# Tuning an antibody Fv against ComFB

The starting design is an antibody Fv that sits across helices of the competence protein ComFB, from unclassified Candidatus Omnitrophota.

Target: MSMTVSTKKISKQGGLFNYMEELADYCLNDLLTEYKGQRFSDTSRQDIKALALNRLWPMYTTTPAGRNFLKKIVTEDDVENDVVRELRVAIDKVRQNPRG

Starting design: VH: QVQLQQSDAELVKPGASVKISCKASGYTIENFRLHWAKQKPEQGLEWIGYIFLMLGIIKYNEKFKGKATLTADKSSSTAYMQLNSLTSEDSAVYFCKRHFEPHWGQGTTLTVSS VL: DIQMTQSPASLSVSVGETVTITCRASENIGRFLAWYQQKQGKSPQLLVYAASKLADGVPSRFSGSGSGTQYSLKINSLQSEDFGSYYCQHYMSTHTTFGGGTRLEIK

In silico complex, binder last:
Amino acid sequence: MSMTVSTKKISKQGGLFNYMEELADYCLNDLLTEYKGQRFSDTSRQDIKALALNRLWPMYTTTPAGRNFLKKIVTEDDVENDVVRELRVAIDKVRQNPRG
Amino acid sequence: QVQLQQSDAELVKPGASVKISCKASGYTIENFRLHWAKQKPEQGLEWIGYIFLMLGIIKYNEKFKGKATLTADKSSSTAYMQLNSLTSEDSAVYFCKRHFEPHWGQGTTLTVSS
Amino acid sequence: DIQMTQSPASLSVSVGETVTITCRASENIGRFLAWYQQKQGKSPQLLVYAASKLADGVPSRFSGSGSGTQYSLKINSLQSEDFGSYYCQHYMSTHTTFGGGTRLEIK
Repeated sequence: MSMTVSTKKISKQGGLFNYMEELADYCLNDLLTEYKGQRFSDTSRQDIKALALNRLWPMYTTTPAGRNFLKKIVTEDDVENDVVRELRVAIDKVRQNPRG
Repeated sequence: QVQLQQSDAELVKPGASVKISCKASGYTIENFRLHWAKQKPEQGLEWIGYIFLMLGIIKYNEKFKGKATLTADKSSSTAYMQLNSLTSEDSAVYFCKRHFEPHWGQGTTLTVSS
Repeated sequence: DIQMTQSPASLSVSVGETVTITCRASENIGRFLAWYQQKQGKSPQLLVYAASKLADGVPSRFSGSGSGTQYSLKINSLQSEDFGSYYCQHYMSTHTTFGGGTRLEIK
């Protein structure tokens, strides 16, 4: 079941959306479970995503059909593993230098 | 508290299909990968695949492509695994789980017998 | 996929003994290795993550070690409640795999 919320956000925000941001956001939820006993503020979460996204490639789209094409590429090329790798590096960096 | 509640044990005939459910509570099921694993009696655990519902991504262990079909329903907070063309080799306990926390379903025993 | 080879397949030991279980990965998995304990009729429970960190509530007689491709779980002064099965799992990639398991039985 595809999530319609991301599709509506693409349409609502003038049509340009980076699917890599969506990947990083959801993969981060999953990865943070690996850090038991650790809390990550909203600021830290944004810092982690920014660091990781700057080391990943963009996947821009303007339509729900475009999102479906990008999803297929992500699945076929194991892009999720690249996202996980960069997020883990970013988490380690932010844990060493948390803001505040 | 996170809980994963699986459907009851199944006794089925060879060649049939079965659909095992995994109902999540205490968290938002669509925001995390939900994994499935197989454990034959007195044997180890075998990863089947995962569904990442919000991203619309489903990944399978190659061994289970064509055997297992993973779906999920956000509105009922329930994931499903359908197993097709059942044989005695499919008799096992099947677990759903999240990535890392100690949140495994209780297991669903499937017995395939003639 | 990354293959996990776990040994031994079974051990027969007495309460109070020290046990070591090993896992070998077919390629470098860094710290991304977990150990689980499974009691008969129950789902697996996390013991160790990140190769060497104990999960909450796990007694200090358990310890994990290793890096690269070679990992160990050690149980010091084994207690009666420690009998059951043990599994390693890598989580280096989204395509995760488990070791074959080790059944720990009372001698």

Numbering is sequential along each chain. Binder residues are labelled heavy or light; unlabelled residues are the target's. The heavy chain covers Leu23, Tyr26 and Cys27 and reaches the acidic Asp30, Asp78 and Glu80, while the light chain meets Lys36, Asn81 and Arg88. All structures and binding changes are computed by a structure prediction model, not measured.

## Heavy N31L, heavy K59M, light K53W

Heavy Asn31 touches Tyr26, heavy Lys59 bonds to Thr75 and Asp78, and light Lys53 lies near Arg95. Relative to the starting design, these mutations make the predicted interaction much weaker. Heavy Leu31 still touches Tyr26, but heavy Met59 and light Trp53 only graze the target. Losing the Asp78 salt bridge probably contributes.

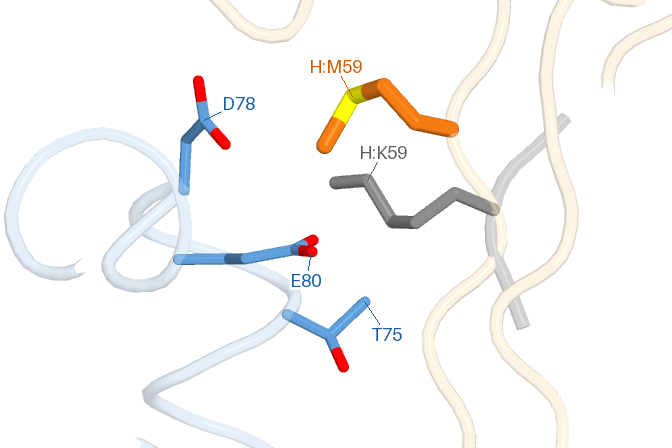
Heavy K59M, with the old side chain gray, the new orange, and target Thr75, Asp78 and Glu80 blue. Dashes in these pictures mark polar contacts in a single prediction; the text follows the consensus of the predictions, so the two can differ.

## Heavy R33F, heavy M54G, light F32Y

Heavy Arg33 forms salt bridges with Asp30 and Glu80, heavy Met54 contacts Tyr26 and Arg67, and light Phe32 rests on Arg88. The predicted outcome for binding is an improvement, making this mutant the running best.

Heavy Phe33 lies against Cys27 and Glu80, heavy Gly54 makes little contact, and light Tyr32 stays on Arg88. Heavy Phe100 gains Asp30, Leu31 and Val84, suggesting that better packing outweighs the lost salt bridges.

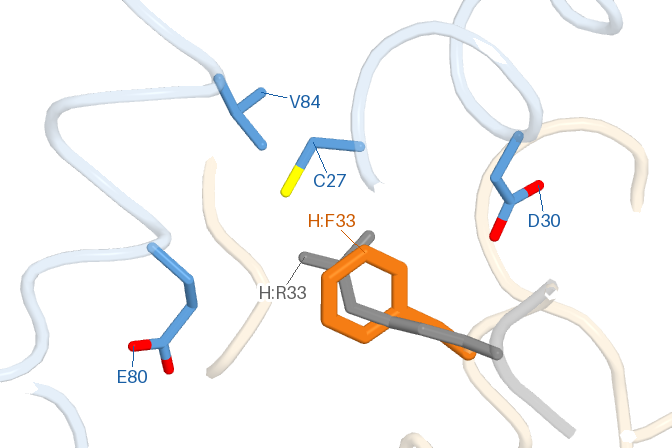
Heavy R33F beside Cys27, Asp30 and Glu80.

## Heavy F33H, light R31K, light T94K

Heavy Phe33 touches Cys27, light Arg31 bonds to Tyr35 and Asp92, and light Thr94 to Glu80 and Asn81. With the mutations in place, predicted binding falls. Heavy His33 and light Lys94 both bond to Asp30, but light Lys31 disengages and packing against Cys27 and Leu31 disappears. The new polar bonds apparently cannot compensate.

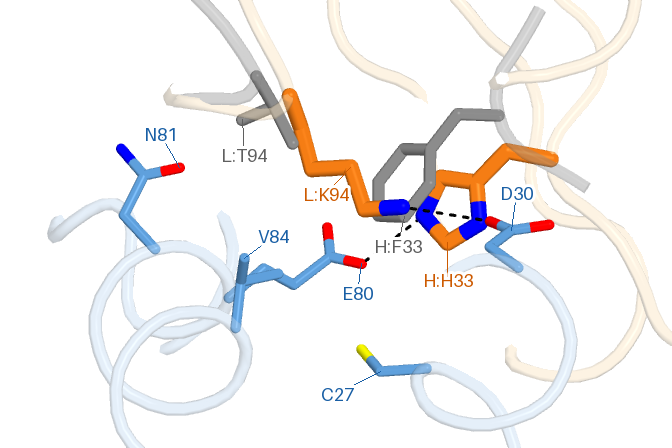
Heavy F33H and light T94K near Asp30, Glu80 and Asn81.

## Heavy G56L, heavy E101K, light Y91A

Heavy Gly56 grazes Lys71, heavy Glu101 touches Thr33, and light Tyr91 contacts Glu34 and Arg88. These mutations make the modelled interaction much weaker than the running best's. No reliable pose emerges, so contacts cannot explain why.

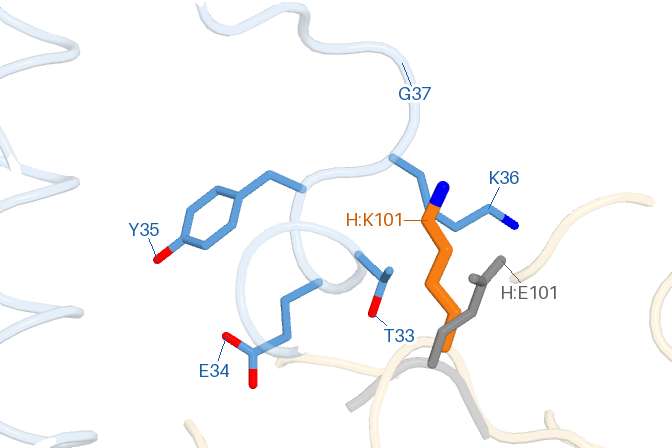
Heavy E101K, overlaid on the earlier pose, near Thr33 and Lys36.

## Heavy F33V, heavy F52Y, heavy K59G

Heavy Phe33 and heavy Phe52 cover Cys27 and Tyr26, while heavy Lys59 pairs with Asp78 and Glu80. The predicted outcome is a steep decline. Placement is uncertain, but the smaller valine and glycine plausibly sacrifice packing and charge pairing.

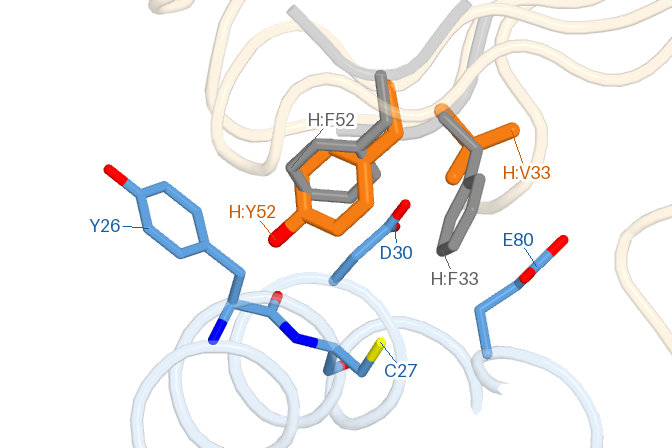
Heavy F33V and F52Y, overlaid on the earlier pose, near Tyr26 and Cys27.

## Heavy F32I, heavy K59G, heavy F100I

Heavy Phe32 touches Asp30, heavy Lys59 holds Asp78 and Glu80, and heavy Phe100 reaches Leu31 and Val84. With all three replaced, predicted binding falls sharply. The model finds no convincing arrangement; branched isoleucines may fit poorly where flat rings sat.

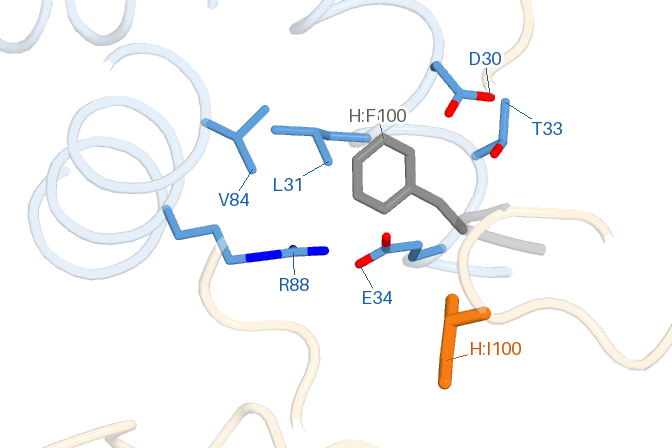
Heavy F100I beside Asp30, Leu31 and Val84.

## Heavy Y50R, heavy L55K, heavy K59R

Heavy Tyr50 and heavy Lys59 both bond to Glu80, and heavy Leu55 rests on Leu23 and Tyr26. The mutations make the predicted interaction far weaker, leaving no dependable pose. Placing a charge against a hydrophobic patch is one possible cause.

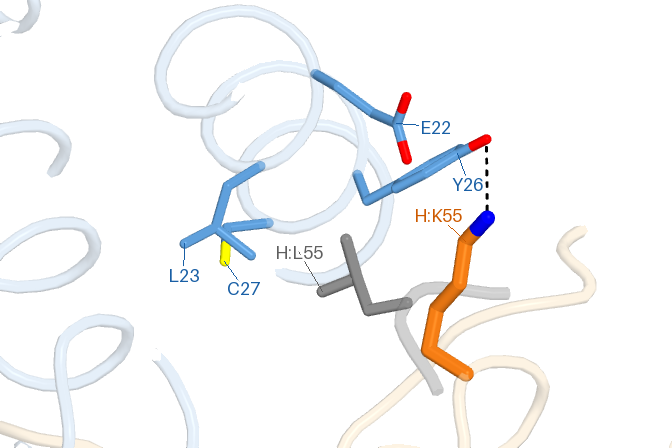
Heavy L55K beside Glu22, Leu23 and Tyr26.

## Heavy L55F, light D56N, light T94Y

Heavy Leu55 covers Leu23 and Tyr26, light Asp56 pairs with Lys36, and light Thr94 bonds to Glu80 and Asn81. The computed outcome is a large decline. Both new rings gain contacts, but light Asn56 releases Lys36 and heavy Phe33 loses its backbone bond to Asp30. Extra bulk seems a poor trade for these bonds.

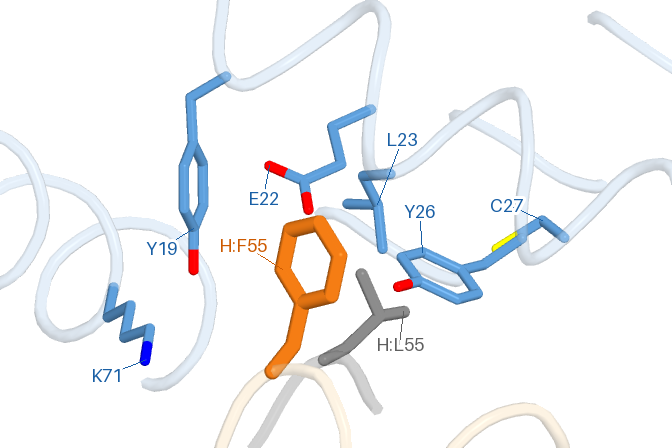
Heavy L55F among Tyr19, Glu22, Leu23 and Tyr26.

## Heavy F52M, heavy G54W, heavy F100Y

Heavy Phe52 rests on Tyr26, heavy Gly54 skims it, and heavy Phe100 contacts Leu31 and Val84. With these mutations, predicted binding drops steeply. The pose is unresolved, though crowding by the tryptophan or the added hydroxyl is conceivable.

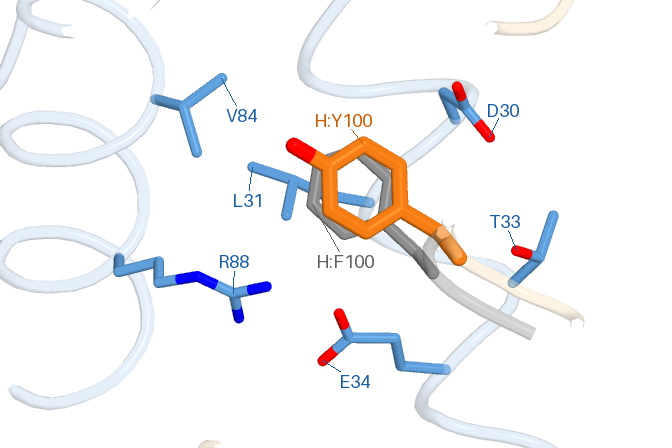
Heavy F100Y near Leu31, Glu34 and Val84.

## Heavy I57L, light A55E, light M92F

Heavy Ile57 only brushes the surface around Val74, light Ala55 has no stable contact, and light Met92 makes a backbone hydrogen bond to Arg88. The mutations make the predicted interaction stronger, and this mutant becomes the running best.

Heavy Leu57 settles against Val74, light Glu55 forms a salt bridge with Lys36, and light Phe92 keeps the backbone bond. Leucine's different branching and the added charge may both help.

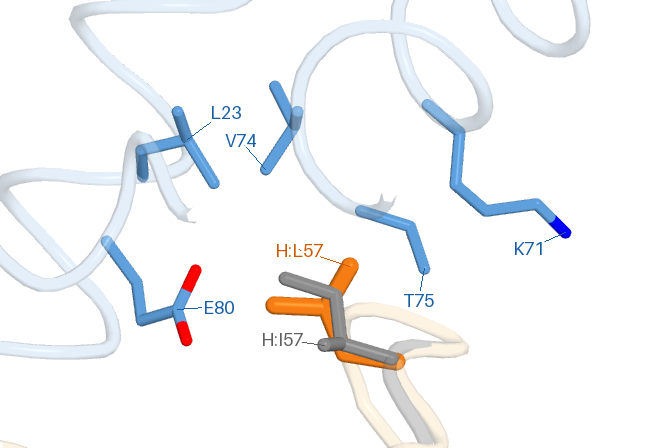
Heavy I57L beside Leu23, Val74 and Thr75.

## Heavy F52W, heavy F100H, light Y49V

Heavy Phe52 touches Tyr26, heavy Phe100 reaches Leu31 and Val84, and light framework Tyr49 lies against Lys36. With these replaced, modelled binding falls sharply. Heavy Trp52 gains contacts and heavy His100 bonds to Asp30 and Glu34, but the pose shifts, heavy Phe33 leaves Cys27, and light Val49 misses Lys36. The larger ring may displace its neighbor.

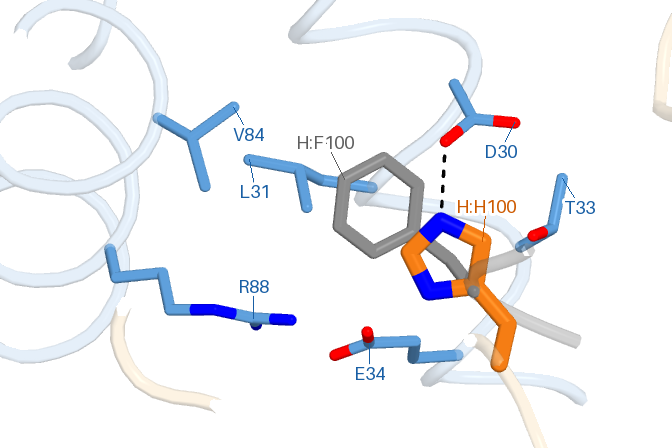
Heavy F100H beside Asp30, Leu31 and Glu34.

## Heavy Y50W, light Y91R, light H95Y

Heavy Tyr50 bonds to Glu80, light Tyr91 rests on Glu34, and light His95 bonds to Asp78. The predicted outcome is a decline. Light Tyr95 preserves its bond, but heavy Trp50 loses its own, light Arg91 leaves Glu34, and light Arg31 releases Tyr35 and Asp92. These losses probably add up.

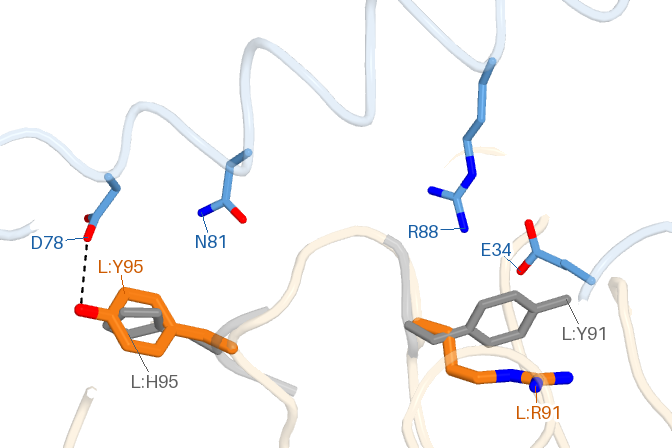
Light H95Y and Y91R near Glu34, Asp78 and Arg88.

## Heavy F33Y, heavy K59P, light Y32W

Heavy Phe33 touches Cys27, heavy Lys59 holds Thr75 and Asp78, and light Tyr32 meets Glu34 and Arg88. The mutations make the predicted interaction much weaker, with no trustworthy pose. Proline cannot form the salt bridge and may distort the backbone.

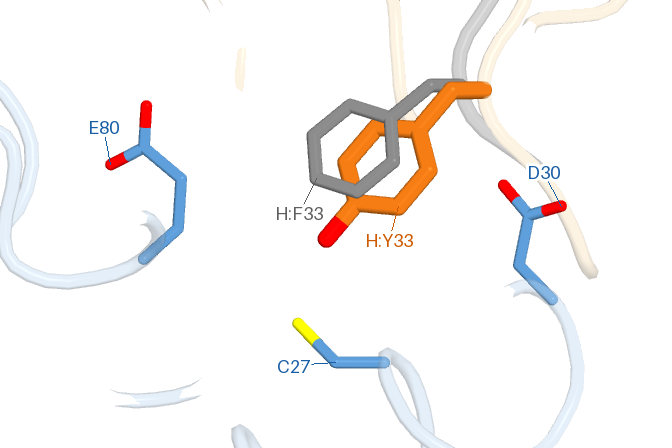
Heavy F33Y, overlaid on the earlier pose, near Cys27, Asp30 and Glu80.

## Heavy K59Y, light Y32W, light S93H

Heavy Lys59 bonds to Thr75 and Asp78, light Tyr32 contacts Glu34 and Arg88, and light Ser93 grazes Asn81. With the mutations in place, predicted binding falls steeply. Light Trp32 adds Tyr35 and light His93 presses against Asn81, but heavy Tyr59 loses both bonds, which likely costs more.

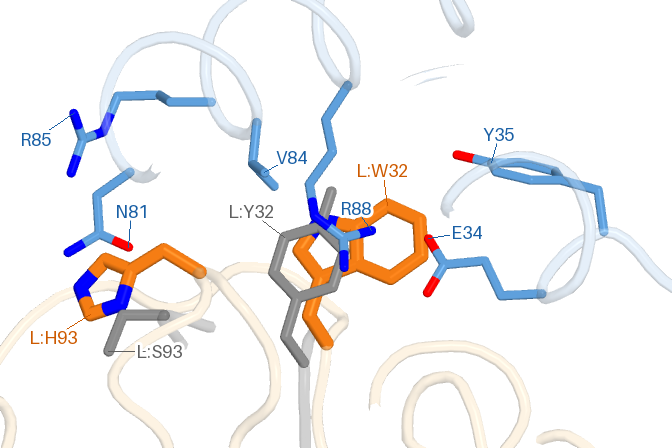
Light Y32W and S93H near Tyr35, Asn81 and Arg88.

## Heavy L57I, light Y49F, light Y91T

Heavy Leu57 touches Val74, light Tyr49 meets Lys36, and light Tyr91 meets Glu34. The predicted outcome is essentially no change, so the running best stays. Light Phe49 retains Lys36, and a hydrogen bond from light Thr91 to Glu34 may offset looser packing by heavy Ile57.

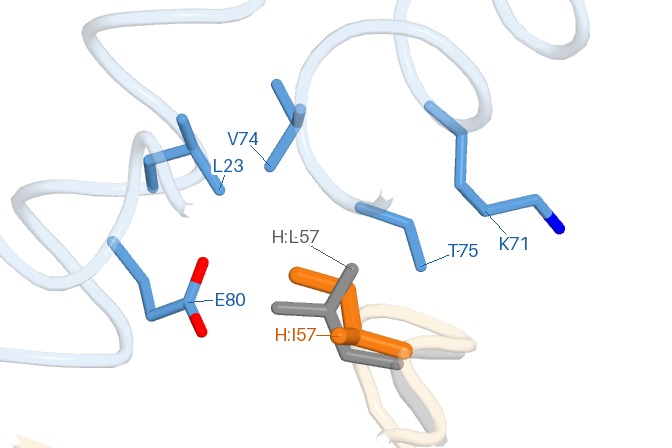
Heavy L57I beside Leu23, Val74 and Thr75.

## What ComFB wants from a binder

The overall best carries heavy R33F, M54G and I57L with light F32Y, A55E and M92F. Its interface is confidently modelled, and it is predicted to bind far better than the start.

Final design: VH: QVQLQQSDAELVKPGASVKISCKASGYTIENFFLHWAKQKPEQGLEWIGYIFLGLGLIKYNEKFKGKATLTADKSSSTAYMQLNSLTSEDSAVYFCKRHFEPHWGQGTTLTVSS VL: DIQMTQSPASLSVSVGETVTITCRASENIGRYLAWYQQKQGKSPQLLVYAASKLEDGVPSRFSGSGSGTQYSLKINSLQSEDFGSYYCQHYFSTHTTFGGGTRLEIK

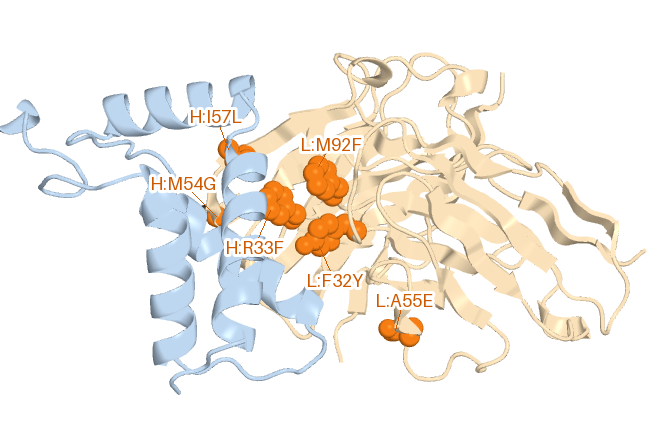
The final complex, with the target pale blue, the binder pale orange and mutated side chains as orange spheres.

Because mutations come in groups, individual preferences are inferences. The predictions favor a hydrophobic center: phenylalanines at heavy 33, 52 and 100 against Cys27, Tyr26, Leu31 and Val84, with leucines at heavy 55 and 57 on Leu23 and Val74. Around it, they favor well-placed polar partners: heavy Lys59 for Asp78, heavy Tyr50 and light Thr94 for Glu80, light Glu55 for Lys36, and light Arg31 for Asp92. Heavy 57, light 49 and light 91 appear to allow some variation.

The predictions argue against replacing heavy Lys59, since every mutant lacking it fares much worse. They also discourage larger or more polar side chains in the center, even where the target's acidic residues offer new bonds.